Side-chain choices in a nanobody against an AraC/XylS-type domain

The target is an HTH araC/xylS-type domain-containing protein from Lachnoclostridium sp. An169. Its site combines nonpolar and charged helical surfaces with two loops.

Target sequence: MLSCIQNGDTSRLRDLLLGPQNHLNEGHLAEKMQDIDSVNALLYTALLDFAERVSQHKTPQGMSYEIYESIQFINQNVNRKIRVDDVARHANLSRSSLNRKFKSELGFDVSRFIMRCKLEEAKRLLTYSDRSLSEISSYLCFSSQAYFQNVFKKQYGITPLNYRNKTIIS

Starting nanobody: QVQLVESGGGLVQPGGSLRLSCAASRSISDILRVGWYRQAPGKERESVASHFITGSTNYADSVKGRFTISRDNAKNTVYLQMNSLKPEDTAVYYCTTLDFSTLEFSWGQGTQVTVSS

The predicted pose of the binder on its target:
């Protein structure tokens, strides 16, 4: 019935019910409750419309809702210090349960995944902005520019400066 | 929007080997997870093997030691080497990918593997 729940995409469910495109906001529902048969038809229609909208969105198969939401949380907060406990709290999981799920579903522990997300954002900033390496390191909350350069090179095989020069010149 | 095309399935005797291939329509070097699922008649689809961008792998207990997943990023191809095949390995095998940046999941059309004497 609710295919998005089976596919682990409850964020789209929330968007359908509470988003700006929601056909059944709270004020509209109150207006309709004057006719009980009309209210029942509206609720049934809303459920069918919700199921149709959810079925039109792709959802990751084999990925749990907690992991999908954790990835979104990490990506939305790469410009902040993110600790494993922050992600675990967001996912309503223990730290150990979160790490087990991340490892089994994504092949990372959580801290390594956070680092990877920050490094991917660094690539975008190197390509699409004029920020210095110091500014990028600070923006992404690396402990130092030297550390940022070292982990970036370890991950991608080239320094951040060379990455920038390659993408700008090319 | 990765398109996946499986090949290498067929009929094989118990104890035999097959190598499945999965050709991707674009680079798989940035793909978070590539994997193989299978669905036997009358059973639910199950994960067989996964190869993560980190280089680590996971296998279902029923295939550990017999199956090996690998990827060749230069050829945009994922492989499943299946050794010591058993009749219970008979299924349609699907190649899958999970994109890192979009979280989009892609599936191939599947290839039939039949293990019988």
């Amino acid at each position: 019935m609710l295919s998005c729940i089976q596919n682990g995409d409850t964020s789209r469910l929330r968007d359908l019910l509470l988003g700006p495109q929601n056909h059944l906001n709270e004020g509209h529902l109150a207006e309709k409750m004057q006719d009980i048969d009309s209210v029942n038809a509206l609720l049934y229609t809303a459920l069918l419309d919700f199921a149709e909208r959810v079925s039109q969105h792709k959802t990751p198969q084999g990925m749990s809702y907690e992991i999908y939401e954790s990835i979104q949380f990490i990506n939305q907060n790469v410009n902040r210090k993110i600790r494993v406990d922050d992600v675990a709290r967001h996912a309503n999981l223990s730290r150990s349960s979160l790490n087990r799920k991340f490892k089994s579903e994504l092949g990372f522990d959580v801290s390594r995944f956070i680092m990877r997300c920050k490094l991917e954002e660094a690539k975008r900033l190197l390509t699409y902005s004029d920020r210095s390496l110091s500014e990028i390191s600070s923006y992404l909350c690396f402990s130092s520019q030297a550390y940022f350069q070292n982990v970036f090179k370890k991950q991608y095989g080239i320094t951040p400066l060379n990455y920038r020069n390659k993408t700008i010149i090319s | 929007q990765v398109q996946l095309v499986e090949s290498g399935g067929g009929l094989v005797q118990p104890g035999g080997s097959l190598r499945l291939s999965c050709a991707a329509s674009r680079s798989i070097s940035d793909i978070l997870r590539v994997g193989w699922y299978r669905q036997a008649p009358g059973k639910e689809r199950e994960s067989v093997a996964s190869h993560f961008i980190t280089g680590s792998t996971n296998y279902a207990d029923s295939v550990k030691g017999r199956f090996t997943i690998s990827r060749d990023n230069a050829k945009n191809t994922v492989y499943l080497q299946m050794n010591s095949l058993k009749p219970e390995d008979t299924a349609v095998y699907y190649c899958t990918t999970l994109d890192f940046s979009t979280l989009e999941f892609s599936w191939g059309q599947g290839t039939q593997v039949t293990v019988s004497s």

Residues are numbered sequentially along each chain, without an antibody numbering scheme. All structures and effects here come from structure prediction, and no binding was measured. Each variant is compared with the baseline, the best design so far.

What happens with F100L, in the nanobody's CDR3? This substitution is expected to reduce affinity. Phe100 rests against the target's Phe113, Arg116 and Glu120, whereas the leucine variant cannot be placed reliably. A broad ring may cover this surface better, though the uncertain structure leaves that open.

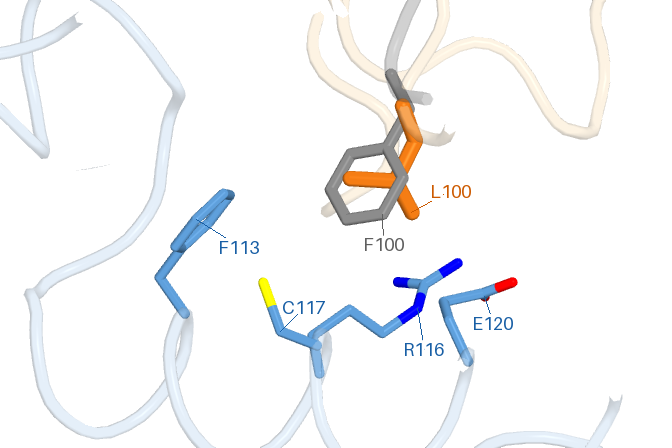
F100L beside target Phe113, Arg116, Cys117 and Glu120, with the old side chain gray, the new one orange and target residues blue. Dashes in these pictures mark polar contacts in a single prediction; a bond that most other predictions lack is treated as absent in the text.

How does L103I, also in CDR3, fare? It is expected to enhance affinity and becomes the baseline. Ile103 keeps leucine's contacts with target Tyr68 and Ile71 and adds Met63, while the nanobody's Phe100 gains target Cys117. Branching closer to the backbone seems to fit this hydrophobic patch better.

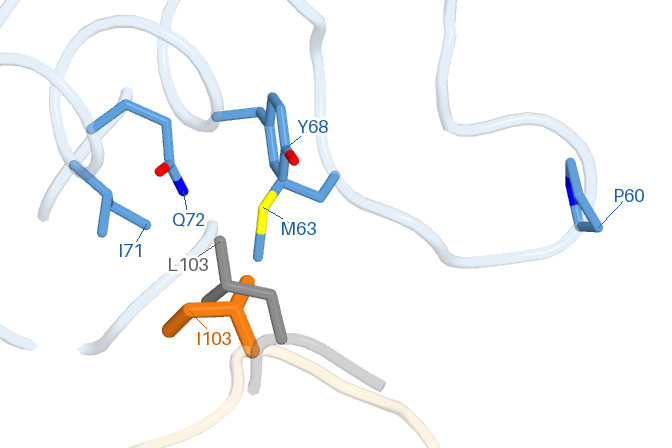
L103I with target Pro60, Met63, Tyr68, Ile71 and Gln72.

What does I53V do in CDR2? Predicted affinity falls. Valine, one carbon smaller, still touches target Phe108 as isoleucine does, but the nanobody's Ile103 loses target Met63. The local contacts do not explain the decline.

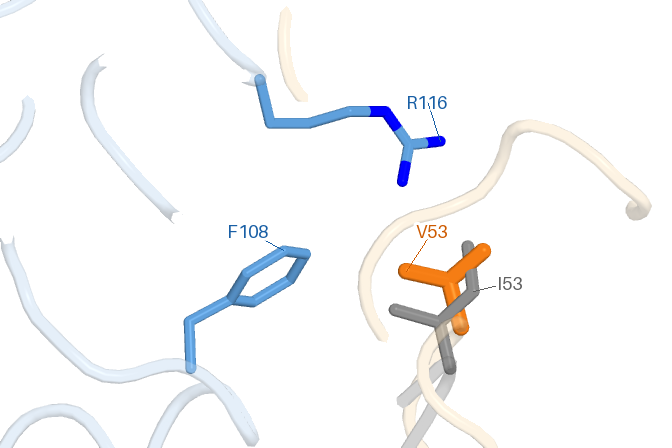
I53V with target Phe108 and Arg116.

And F52M, next door? A large reduction in affinity is expected. Phe52 lies across target Glu105, Leu106 and Gly107, but methionine keeps only Leu106. The nanobody shifts, and despite a new salt bridge from its Asp30 to target Lys123, its Arg33 and Thr54 lose hydrogen bonds to the target backbone. A flexible chain probably braces this stretch less well than the phenyl ring.

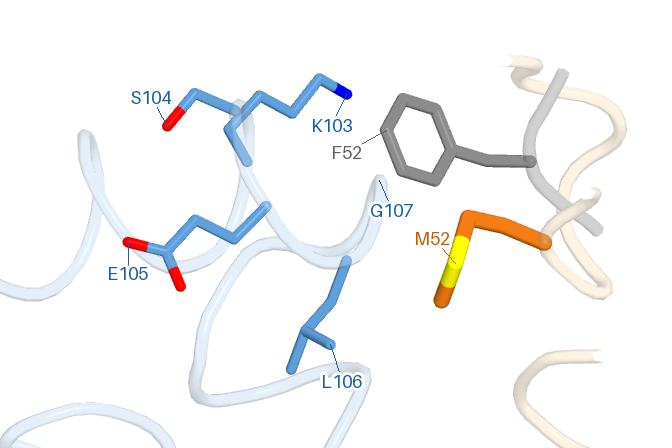
F52M with target residues Lys103 through Gly107.

What comes of F100N? Asparagine is expected to reduce affinity. It forms hydrogen bonds with target Arg116 and Glu120 but gives up the ring's contacts with Phe113 and Cys117. The nanobody also moves, its Leu98 and Ile103 losing hydrophobic contacts. The polar bonds apparently cannot repay the lost packing.

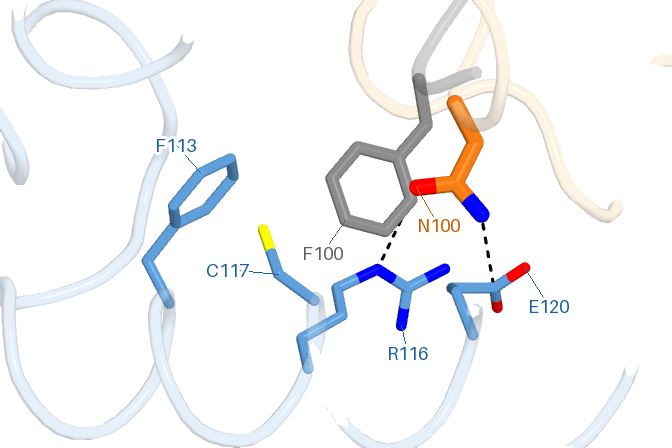
F100N with target Phe113, Arg116, Cys117 and Glu120.

How does F52L compare with the baseline? Affinity is expected to drop sharply. No dependable binding arrangement emerges, so leucine's contacts are unknown. Being hydrophobic is seemingly not enough to replace the flat ring over target Glu105 to Gly107.

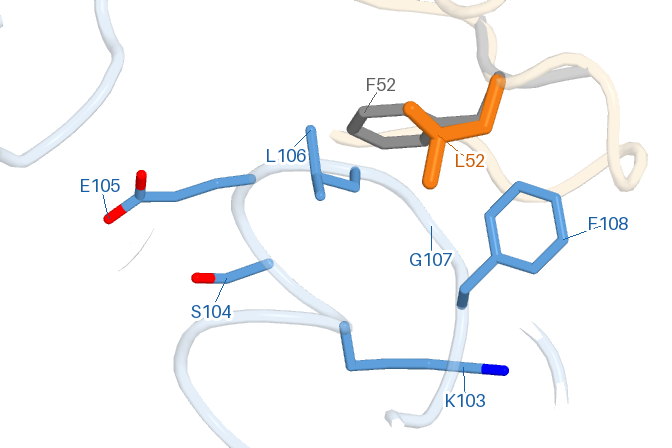
F52L laid onto the baseline's pose, with target residues Lys103 through Phe108.

What about a positive charge there, with F52K? This too is expected to reduce affinity greatly. Lysine could in principle pair with target Glu105, which Phe52 touches, but the model finds no trustworthy placement for the nanobody. Loss of the ring is again a plausible cause.

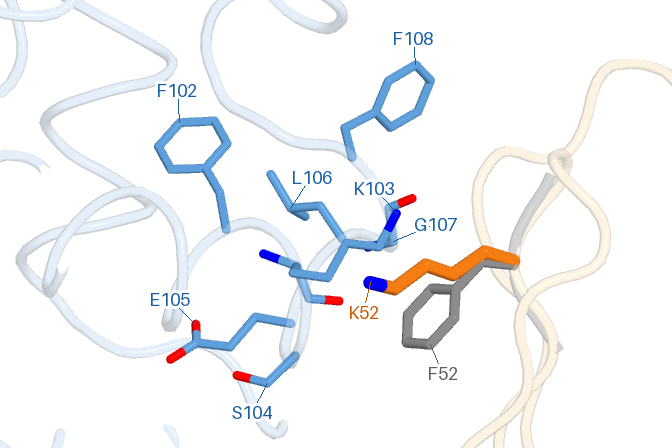
F52K laid onto the baseline's pose, with target residues Phe102 through Phe108.

What is the effect of T54S in CDR2? The prediction is a steep loss of affinity. Thr54 hydrogen-bonds to the backbone of target Gly107 and leans on Phe108, while the serine variant's position is uncertain. Serine keeps the hydroxyl, so the missing methyl may matter for packing or for aiming that bond.

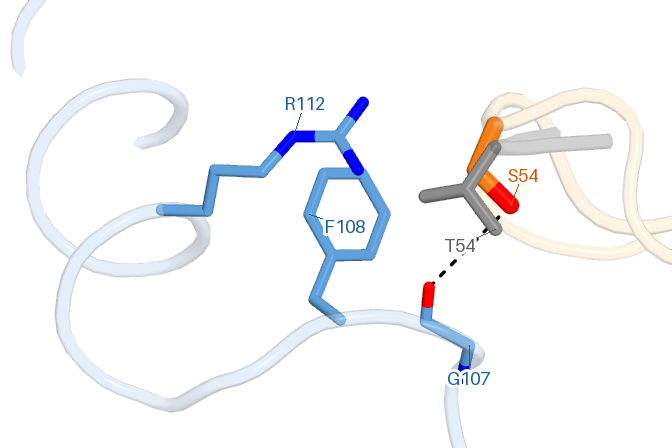
T54S with target Gly107, Phe108 and Arg112.

Where does I53E lead? It is expected to enhance affinity and is carried forward alongside L103I. In place of isoleucine's contact with target Phe108, glutamate lies against Arg116, forms a salt bridge with it and hydrogen-bonds to Gln155. The nanobody's Asp30 also pairs with target Lys123, and its Thr54 meets Arg112. A long acidic side chain appears to reach polar partners that isoleucine and valine cannot use.

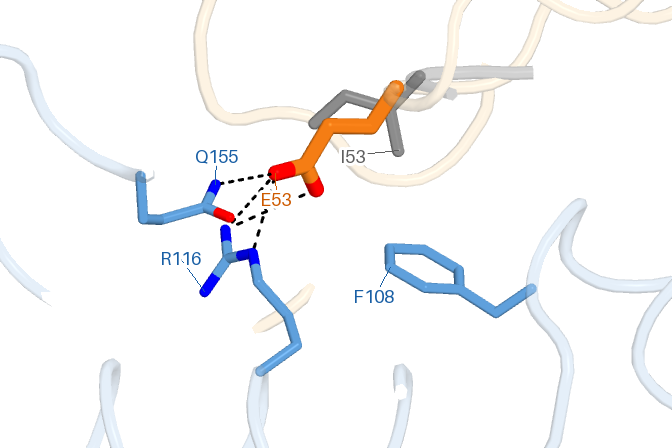
I53E with target Phe108, Arg116 and Gln155.

How does a different ring fare, in F52H? Histidine is expected to reduce affinity substantially. It keeps contact with target Leu106 and Gly107 and bonds to the backbone of Glu105. However, the nanobody's Arg33 and Asn58 lose hydrogen bonds to the target backbone, and its Ile103 loses target Met63. Phenylalanine's size and nonpolar face may both count, since a smaller, polar ring does not stand in for it.

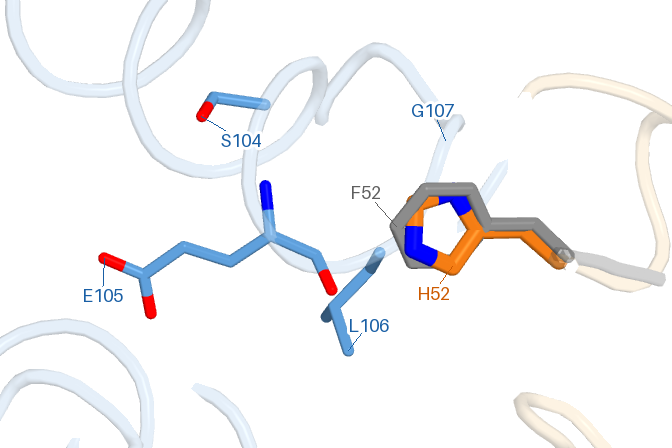
F52H with target residues Ser104 through Gly107.

What follows from F105Q in CDR3? A large enhancement of affinity is expected, and the substitution joins the baseline. Glutamine retains phenylalanine's packing against target Pro60 and Gln61 and adds a hydrogen bond to the Gln61 backbone. The nanobody's Arg33 bonds to that backbone too, its Leu98 reaches target Pro60, and its Ser101 bonds to Glu120, although its Leu32 loses Phe113. The target loop's backbone probably suits an amide that can both pack and hydrogen-bond.

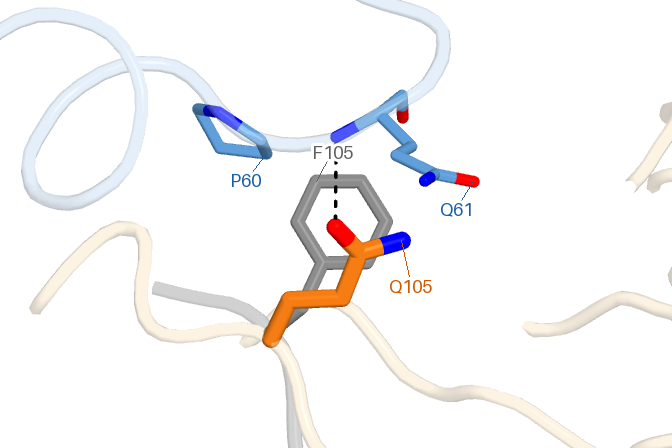
F105Q with target Pro60 and Gln61.

What does F100D bring? Expected affinity is much lower. The ring's packing on target Phe113, Arg116, Cys117 and Glu120 dwindles to a graze of Arg116, and the nanobody's Ser101 loses its bond to Glu120. As with leucine and asparagine, less coverage is the likely problem, perhaps worsened by a negative charge near target Glu120.

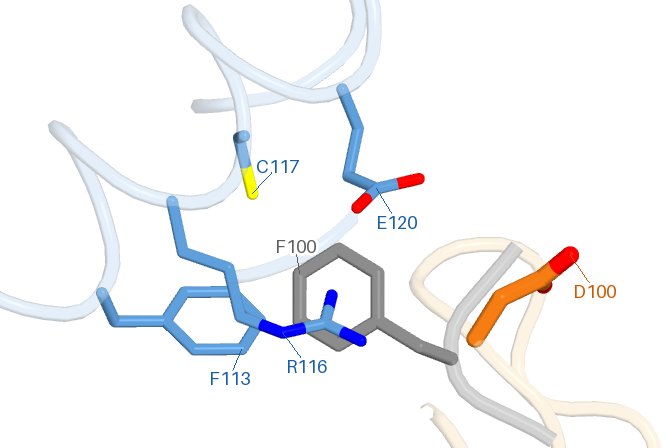
F100D with target Phe113, Arg116, Cys117 and Glu120.

And S101R, one step along CDR3? Affinity is expected to stay about the same, so the baseline keeps serine. Arginine trades serine's hydrogen bond with target Glu120 for packing against it, and comes close to the like charge of target Arg124. Gains and costs may cancel.

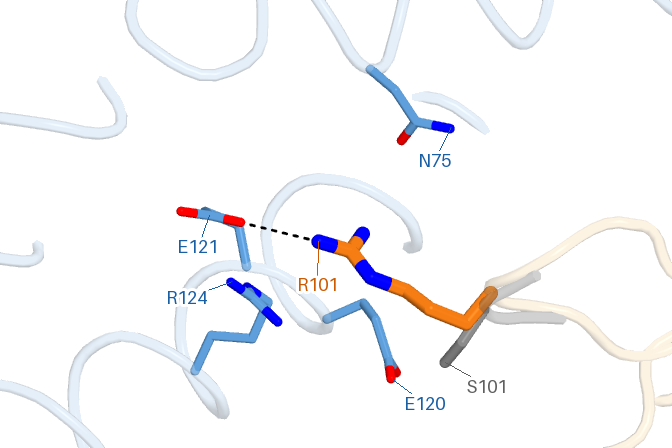
S101R with target Asn75, Glu120, Glu121 and Arg124.

What happens in CDR2 with E53S? The substitution is expected to reduce affinity markedly. Glutamate's salt bridge to target Arg116 and hydrogen bond to Gln155 vanish, and serine only brushes Phe108 and Arg116. The nanobody's Ser101 also loses its bond to target Glu120. Serine seems too short either to pack like isoleucine or to pair like glutamate.

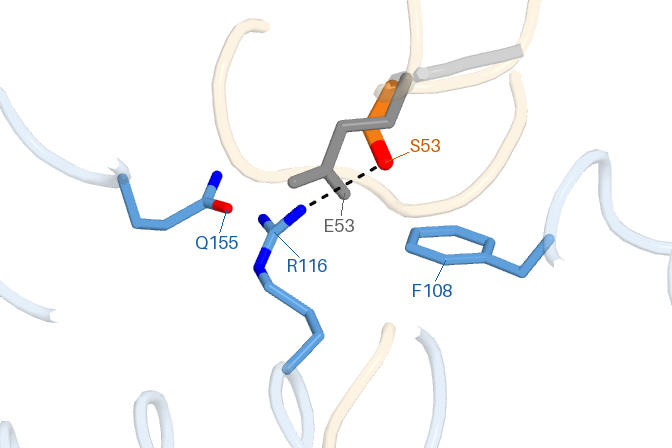
E53S with target Phe108, Arg116 and Gln155.

How does S56N, also in CDR2, turn out? Predicted affinity is essentially unchanged, and the substitution is not kept. Serine scarcely meets target Gly107, whereas asparagine hydrogen-bonds to its backbone. Meanwhile the nanobody's Thr54 loses target Arg112, which may offset the new bond.

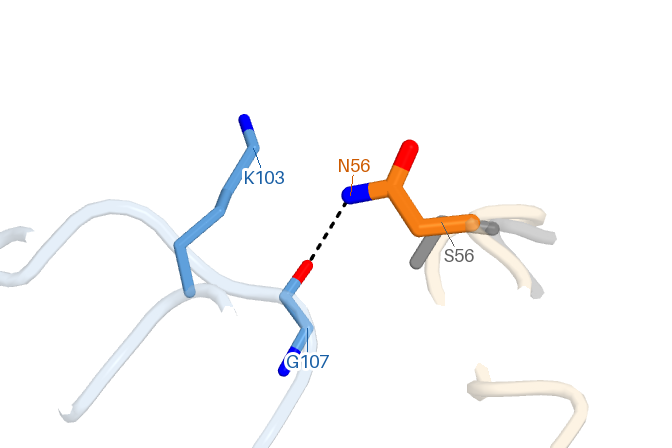
S56N with target Lys103 and Gly107.

Which design is best overall? It is I53E+L103I+F105Q, which has a confidently modelled interface and is expected to enhance affinity greatly over the starting nanobody.

Final nanobody: QVQLVESGGGLVQPGGSLRLSCAASRSISDILRVGWYRQAPGKERESVASHFETGSTNYADSVKGRFTISRDNAKNTVYLQMNSLKPEDTAVYYCTTLDFSTIEQSWGQGTQVTVSS

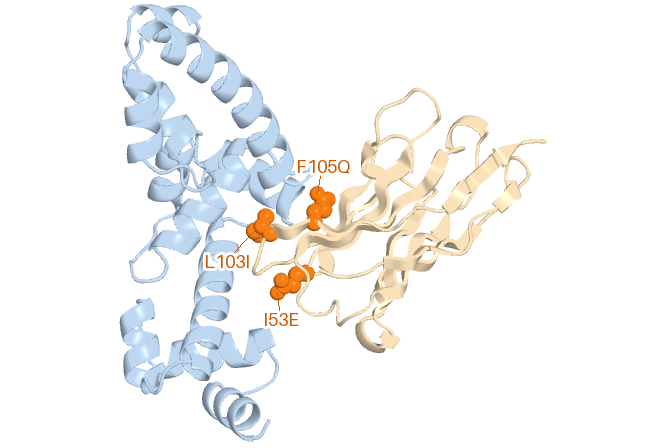
The final complex, with the target pale blue, the nanobody pale orange and side chains that differ from the start as orange spheres.

What does this target want from a binder? The predictions favor phenylalanine at two nanobody positions: 52, over target Glu105 to Gly107, and 100, against target Phe113, Arg116, Cys117 and Glu120. They favor threonine at 54, bonded to the target's Gly107 backbone, and isoleucine at 103, on the hydrophobic patch of Met63, Tyr68 and Ile71. Polar groups do well where they reach a partner while still packing, as nanobody Glu53 does at target Arg116 and Gln105 does at target Gln61.

The predictions argue against replacing either phenylalanine, even where a hydrogen bond is gained, and against valine or serine at 53 and serine at 54. Nanobody positions 56 and 101 look more tolerant, though each is tested with only one substitution.